User: Which surface of this Corynebacterium ComF family protein does the nanobody cover?

Target: MSAKERGSGEARRIMGAVFAAAVRRLASDGHIMPPEITPVILIPAPTRSSSRRQRGGDPVTIACDFACSQLPSSSVLPLVRIGGRTRDSAELGASQRRRNLSGHIVPQTEFKRGISDKLRQRCAQATVILVDDVATTGATAAETELVAASLGIRIDMVLVLARA

Starting nanobody: QVQLVESGGGLVQPGGSLRLSCAASGFIFRHHAMNWVRQPPGKGLEWVSGISPGGDSTTYADSVEGRFTIIRDNDKKMVYLQMTSLKTEDTAVYYCARERYYIAALGVSIIQVEGQGTQVTVSS

Folding the sequences together gives this model.
């Protein structure tokens, strides 16, 4: 394993640990239900990566996997991705198409036709947190929230590592 | 569609009492800590009080502790602020709000105002 690959993995573990600590802090400060009582679902925000260097998904998703490994009854739901083409927009409903004319955020392929009742119920019984590494304007979070809502998923909080 | 509808404000004399109400819909109310924030005339938002999702933990700004009580009813999806011993300094538009953003590197929660608020005016 190259030094670059080791460095990237370590960075994602550290980011995941920070997110897990943040969830614990939110619970202990009384902002959310303790994860031991109400499960947490982390939705990674889509990141812009021009590189598909086979890291098993985007960096935020990997960090969320690490975070959930340190939390009880928690899971990662990769709900959205960056869409870049009119074809992706055309496969969505009319209201979704208008929101995605610029080719930004769309549901993951397996959710193009909606989500299962089981998944919807799981989200309804959980604290659902949108996770991102850096927030500049909140536009990504806002657009992701609209896409989630169109699928019947409400995002309860947005958790970011840092603000630009 | 998230809605937070505040009500119960009005004009009162110093020393008076008011109870503010907040009706919530469009999100899973019992999963959220709820807060009251206020905006005095010509000033920015000021945090007033918070209550945990279960209602078992409450917090207050120093300026209102002992005078205000935050209460929630998860069955009715309501938050209340019982205000007593009101002062002219309590004059503000009051909002109920959820914490929407947490910045892990700073350990800071950011509350987003989503309702229209209710005006409280304390004047002789």
């Amino acid at each position: 394993m190259s030094a670059k690959e080791r460095g990237s993995g370590e960075a994602r573990r550290i980011m995941g640990a920070v997110f897990a600590a943040a969830v614990r802090r939110l619970a202990s400060d009384g902002h959310i239900m303790p994860p031991e009582i109400t499960p947490v679902i982390l939705i990674p925000a889509p990141t812009r990566s021009s590189s598909r260097r086979q890291r098993g998904g985007d960096p935020v998703t990997i960090a969320c996997d690490f975070a959930c490994s340190q939390l009880p009854s928690s899971s990662v739901l990769p709900l959205v991705r960056i869409g870049g083409r009119t074809r992706d927009s055309a496969e969505l409903g009319a209201s979704q198409r208008r929101r995605n004319l610029s080719g930004h955020i769309v549901p993951q392929t397996e959710f193009k036709r909606g989500i299962s009742d089981k998944l919807r119920q799981r989200c309804a019984q959980a604290t659902v947190i949108l996770v991102d590494d850096v927030a500049t304007t909140g536009a990504t979070a806002a657009e992701t929230e609209l896409v989630a809502a169109s699928l019947g998923i409400r995002i309860d909080m947005v958790l970011v590592l840092a603000r630009a | 569609q998230v809605q937070l509808v505040e009500s119960g404000g009005g004009l009162v004399q110093p020393g008076g009492s008011l109870r503010l109400s907040c009706a919530a819909s469009g999100f899973i109310f019992r999963h959220h800590a709820m807060n009251w924030v206020r905006q005095p005339p010509g000033k920015g938002l000021e945090w007033v009080s918070g209550i945990s999702p279960g209602g078992d933990s409450t917090t207050y700004a120093d300026s209102v502790e002992g005078r205000f009580t935050i209460i929630r009813d998860n069955d009715k999806k309501m938050v209340y602020l019982q205000m007593t011993s009101l002062k002219t300094e309590d004059t503000a538009v009051y909002y109920c709000a959820r914490e929407r953003y947490y910045i892990a590197a700073l350990g800071v929660s950011i509350i987003q105002v989503e309702g229209q608020g209710t005006q409280v005016t304390v004047s002789s």

Expert: It covers the edge of a target strand around Val158 and Val160, a helix bearing Ala22 and Leu26, and nearby loops. The nanobody's third binding loop, CDR3, pairs with that strand backbone to backbone. All structures and outcomes here are computed, with no experimental measurement behind them. Numbering runs sequentially along each chain, not by an antibody scheme, and both chains have a His31.

User: The first round is Phe27Asp, where the binder's phenylalanine grazes target Arg154. What happens?

Expert: The swap is predicted to be harmless, with no gain. Aspartate also only brushes Arg154, probably too loosely for the opposite charges to matter. The starting design remains the baseline, the best so far, on which each swap is made.

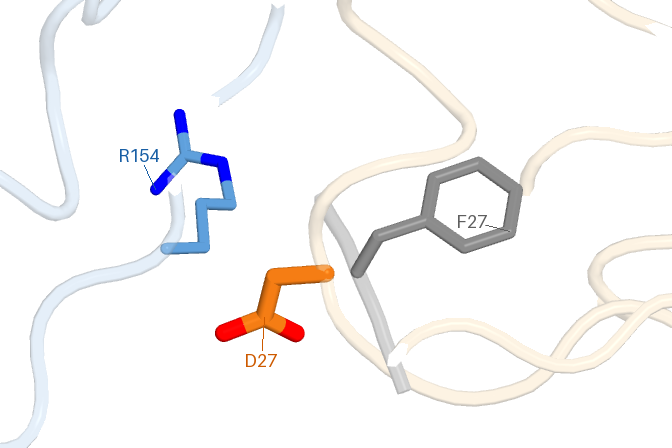
Phe27Asp beside target Arg154, with the old side chain gray, the new one orange and target residues blue. Each close-up shows one of several predicted models, with close polar atoms joined by dashes; the description keeps to bonds found in a majority of the models.

User: Binder Tyr102 rests against target Ala22, Leu26 and Leu159, with backbone hydrogen bonds to Val158 and Val160. What about Tyr102Phe?

Expert: Predicted binding is about the same, so the baseline stays. Phenylalanine keeps those contacts and adds target Arg25, suggesting that the hydroxyl is dispensable.

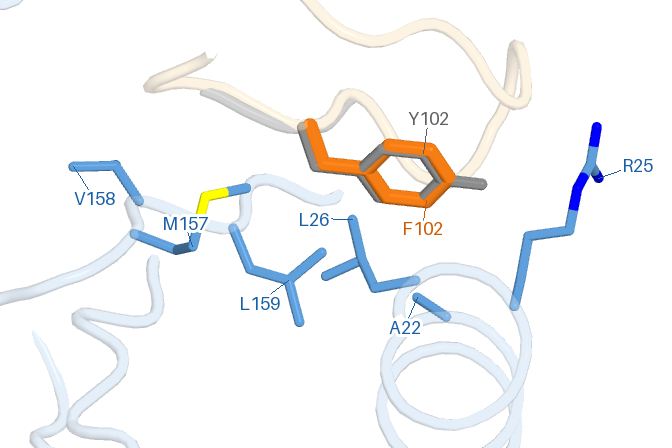
Tyr102Phe among target Ala22, Arg25, Leu26 and Leu159.

User: And Arg100Ser? The arginine forms a salt bridge with target Glu145, hydrogen-bonds to the backbone of Ile155 and Asp156, and pairs its own backbone with Val158.

Expert: This is expected neither to help nor to hurt, and it is not kept. Serine retains only the bond to Val158, so the main chain may matter more here than the charge.

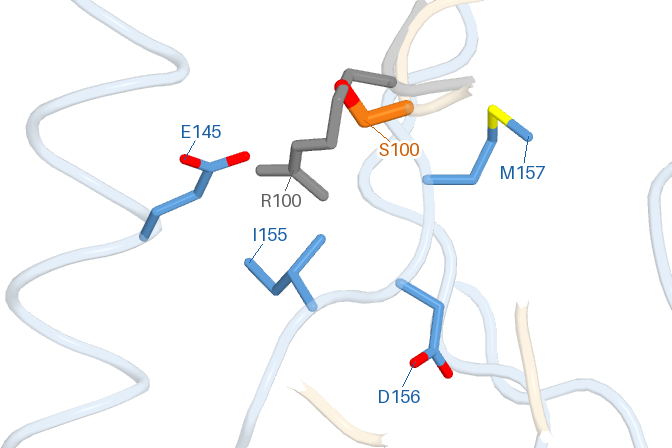
Arg100Ser near target Glu145, Ile155 and Asp156.

User: Binder Tyr101 lies against target Ala135, Val158 and Val160. How does Tyr101Pro fare?

Expert: It is predicted to impair binding severely and is dropped. No reliable bound arrangement emerges. Proline restricts the backbone and lacks an amide hydrogen, which probably disrupts this strand-pairing stretch.

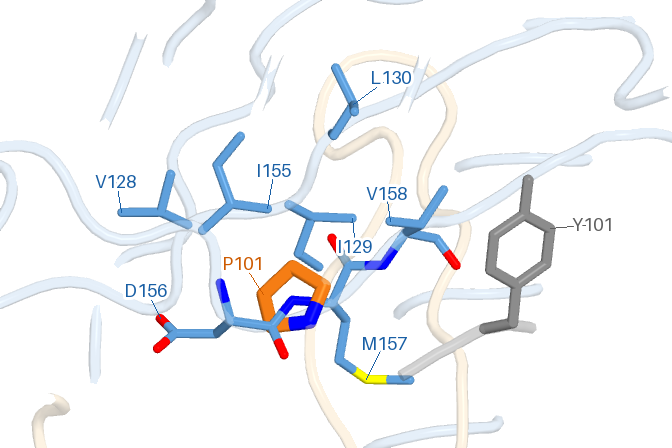
Tyr101Pro laid onto the baseline's pose, near target Asp156, Met157 and Val158.

User: What does Ser109Trp do, where the serine lightly touches target Leu26 and His31?

Expert: The variant is predicted to bind far more weakly, so serine stays. Its placement on the target is uncertain, but the bulky indole may simply lack room.

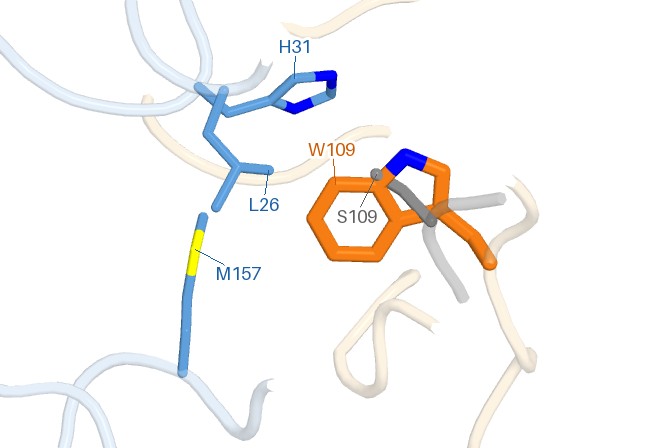
Ser109Trp with target Leu26, His31 and Met157.

User: Next is Gly26Ser/Ala105Arg. The glycine's backbone hydrogen-bonds to target Arg154, and the alanine's to the backbone of target Leu161.

Expert: Together they are expected to hurt, and neither is kept. Ser26 loses the hydrogen bond and only skims Arg154, while Arg105 keeps its bond and also leans on Leu161. The lost bond is a plausible cause, though neither swap is tested alone.

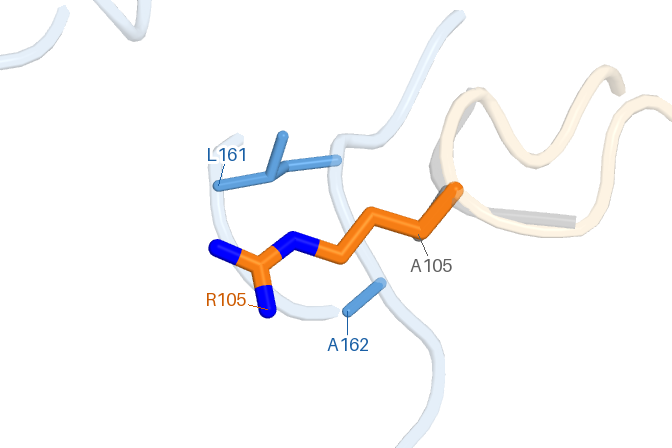
Ala105Arg beside target Leu161 and Ala162.

User: The binder's His31 sits against target Thr38 and hydrogen-bonds to the backbone of Ala126. What comes of His31Arg?

Expert: That is predicted to be very harmful, leaving the baseline as it is. There is no trustworthy pose to read contacts from. A long, charged side chain may be unable to reproduce the histidine's close polar fit.

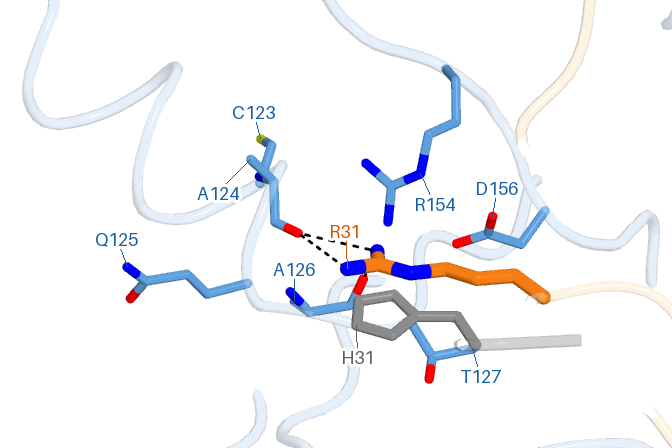
His31Arg near target Ala126, Arg154 and Asp156.

User: How about Tyr101Pro/Tyr102Gly? Both tyrosines contact the target strand, and the second also reaches the helix at Ala22 and Leu26.

Expert: The pair is expected to hurt badly and is discarded. The binder cannot be placed with confidence. Glycine would remove the ring that covers the helix, but Tyr101Pro is already very damaging alone, so the glycine's share is unknown.

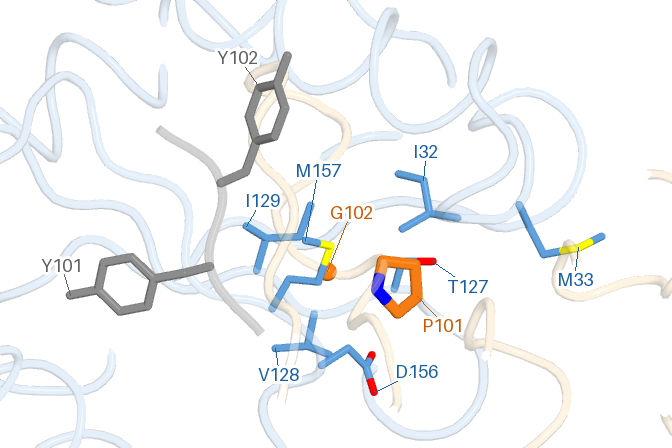
Tyr101Pro/Tyr102Gly laid onto the baseline's pose, near target Ile32, Met33, Asp156 and Met157.

User: Binder Pro53 nestles against target His31, Ile32 and Met33, while binder Arg100 bridges to target Glu145. What follows from Pro53Ile/Arg100Trp?

Expert: Much weaker binding is predicted, with no dependable pose, and the baseline holds. Since serine is tolerated at 100, the missing salt bridge is an unlikely explanation by itself. Tryptophan's bulk, the loss of proline's shape, or both could be responsible.

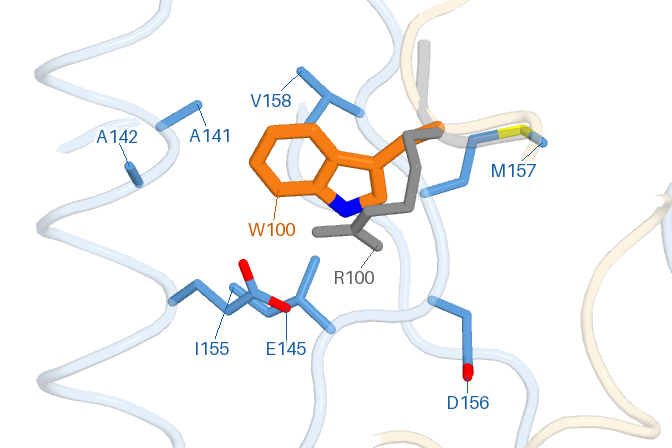
Arg100Trp with target Glu145, Ile155, Asp156 and Val158.

User: And Tyr102Asp/Ala104Trp? The tyrosine covers target Ala22, Leu26 and Leu159, and the alanine pairs its backbone with target Val160.

Expert: This combination is predicted to impair binding greatly and is set aside. No convincing complex is modelled. Burying a charge in a hydrophobic patch is usually costly, and tryptophan could crowd the strand, but the effects cannot be separated.

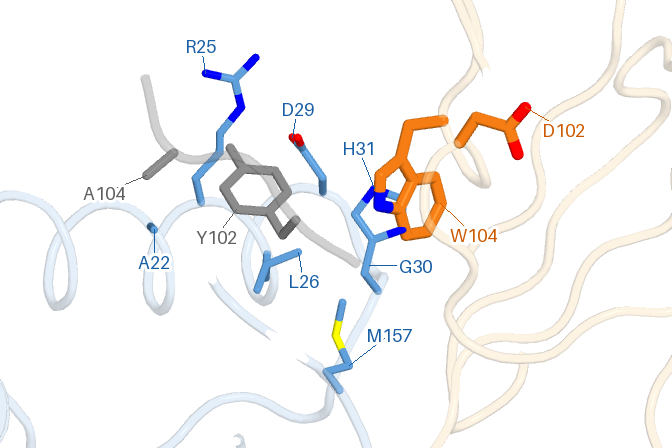
Tyr102Asp/Ala104Trp laid onto the baseline's pose, near target Ala22, Arg25 and Leu26.

User: What about Tyr101Met, replacing the ring that meets target Ala135, Val158 and Val160?

Expert: It is predicted to improve binding and becomes the baseline. Methionine touches Val158 and Val160 but no longer Ala135. A flexible hydrophobic chain may settle against the valines more comfortably, though the contacts alone do not explain the gain.

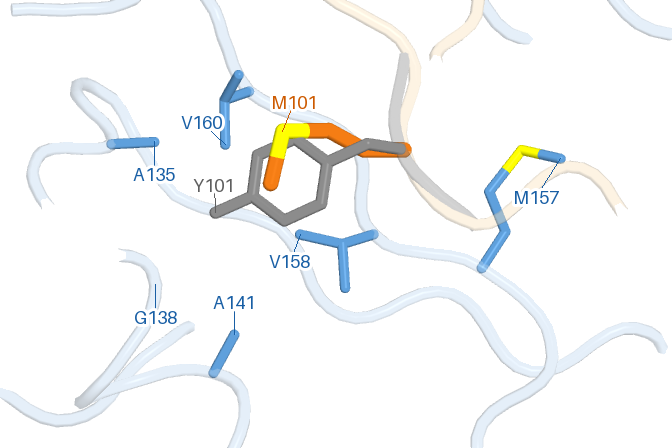
Tyr101Met among target Ala135, Val158 and Val160.

User: On that baseline comes Ile28Pro/Tyr102Met. The isoleucine grazes target Ala124, Arg154 and Asp156, and the tyrosine still spans helix and strand.

Expert: This variant is predicted to bind more weakly and is not carried forward. Pro28 rests on Arg154, and Met102 keeps the tyrosine's contacts while adding target Arg25. Meanwhile, binder His31 gives up its hydrogen bonds to target Ala126 and Asp156, instead touching Thr38 and Met33 and bonding to the latter's backbone. Proline may be reshaping the first binding loop, although losing the aromatic ring could also contribute.

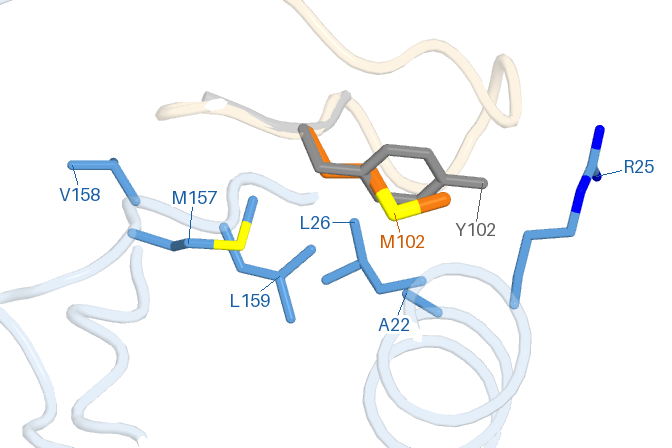
Tyr102Met beside target Ala22, Arg25, Leu26 and Leu159.

User: Binder Ala104 has that backbone hydrogen bond to target Val160. What is the effect of Ala104Pro?

Expert: The swap is predicted to be harmful, so alanine stays. The binder adopts a different pose, in which Pro104 has no consistent contact with the target. Proline cannot donate a backbone hydrogen bond, which likely undermines the pairing.

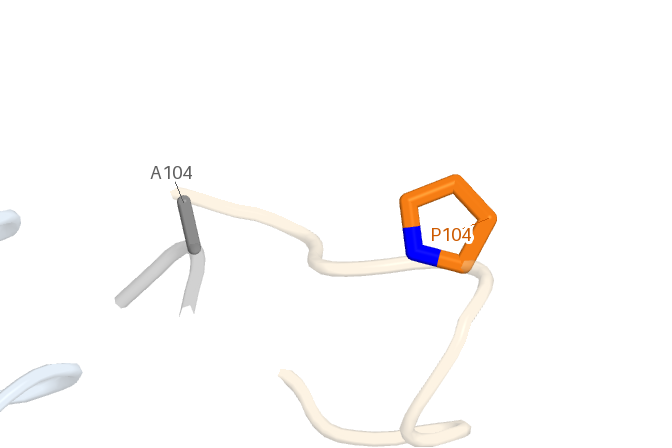
Ala104Pro with the old binder laid onto the new pose and no target residue close enough to draw.

User: And Ser109Pro, at the serine that just reaches target Leu26 and His31?

Expert: This one is expected to help, and it joins Tyr101Met in the baseline. Proline sits against the target's His31. Its compact ring may fit where tryptophan's does not, and it may steady the loop outside the strand-pairing stretch.

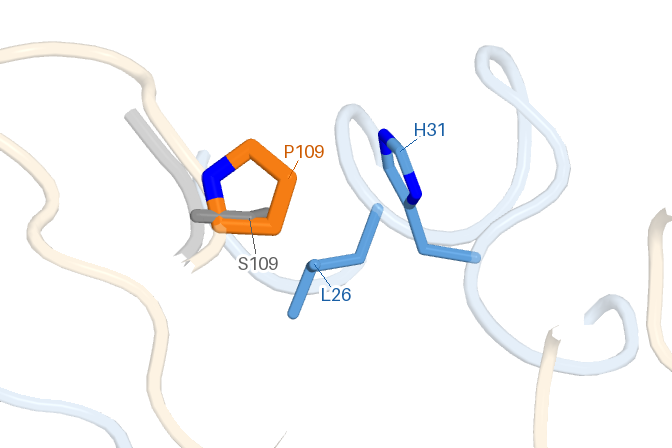
Ser109Pro next to target Leu26 and His31.

User: In this baseline, binder Ile28 contacts target Ala124, while binder His31 touches and hydrogen-bonds to target Ala126 and Asp156. What does Ile28Thr/His31Asn do?

Expert: The pair is predicted to be helpful, and both swaps are kept. Thr28 only brushes target Arg154 and Asp156. Asn31 preserves the hydrogen bonds to the Ala126 backbone and Asp156, and still lies against Asp156. A short polar side chain may suit this spot better than histidine or arginine, but neither swap can take the credit alone.

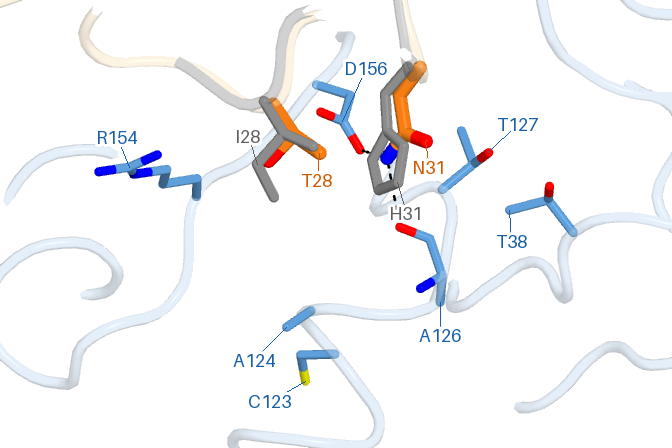
Ile28Thr/His31Asn near target Ala124, Ala126, Arg154 and Asp156.

User: Which design comes out best overall?

Expert: The one carrying Ile28Thr/His31Asn/Tyr101Met/Ser109Pro. It is predicted to bind far more tightly than the start, and its interface is modelled with confidence.

Its sequence: QVQLVESGGGLVQPGGSLRLSCAASGFTFRNHAMNWVRQPPGKGLEWVSGISPGGDSTTYADSVEGRFTIIRDNDKKMVYLQMTSLKTEDTAVYYCARERMYIAALGVPIIQVEGQGTQVTVSS

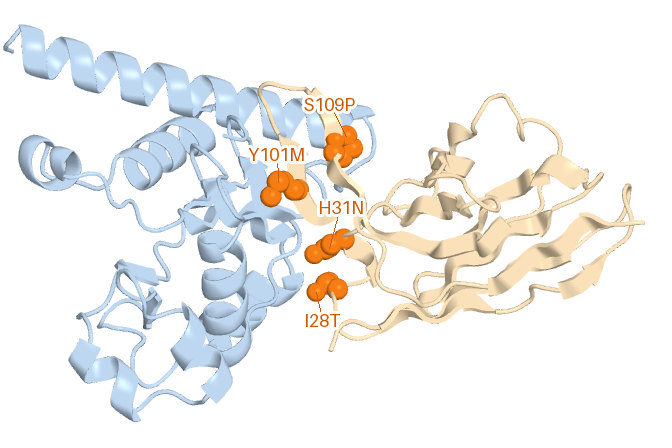
The whole final complex, with the target pale blue, the binder pale orange and side chains that differ from the start as orange spheres.

User: What does this target want from a binder, then?

Expert: The predictions favor a CDR3 whose backbone at 100, 102, 104 and 105 pairs with target Val158, Val160 and Leu161. Along it, they prefer methionine to tyrosine at 101 and accept either tyrosine or phenylalanine at 102, against the hydrophobic patch of target Ala22, Leu26 and Leu159. The salt bridge from binder Arg100 appears optional.

Around that core, they favor compact side chains, binder Pro53 and Pro109, against target His31, which also hydrogen-bonds to binder Glu99. Target Asp156 is met by polar partners, binder Asn31 and His32, with the asparagine tested only alongside Thr28.

They argue against proline at 101 or 104, tryptophan at 109 and arginine at 31. Replacing binder Gly26 or Pro53, removing the ring at 102, or putting tryptophan at 100 or 104 also looks risky, though that evidence comes only from combined swaps.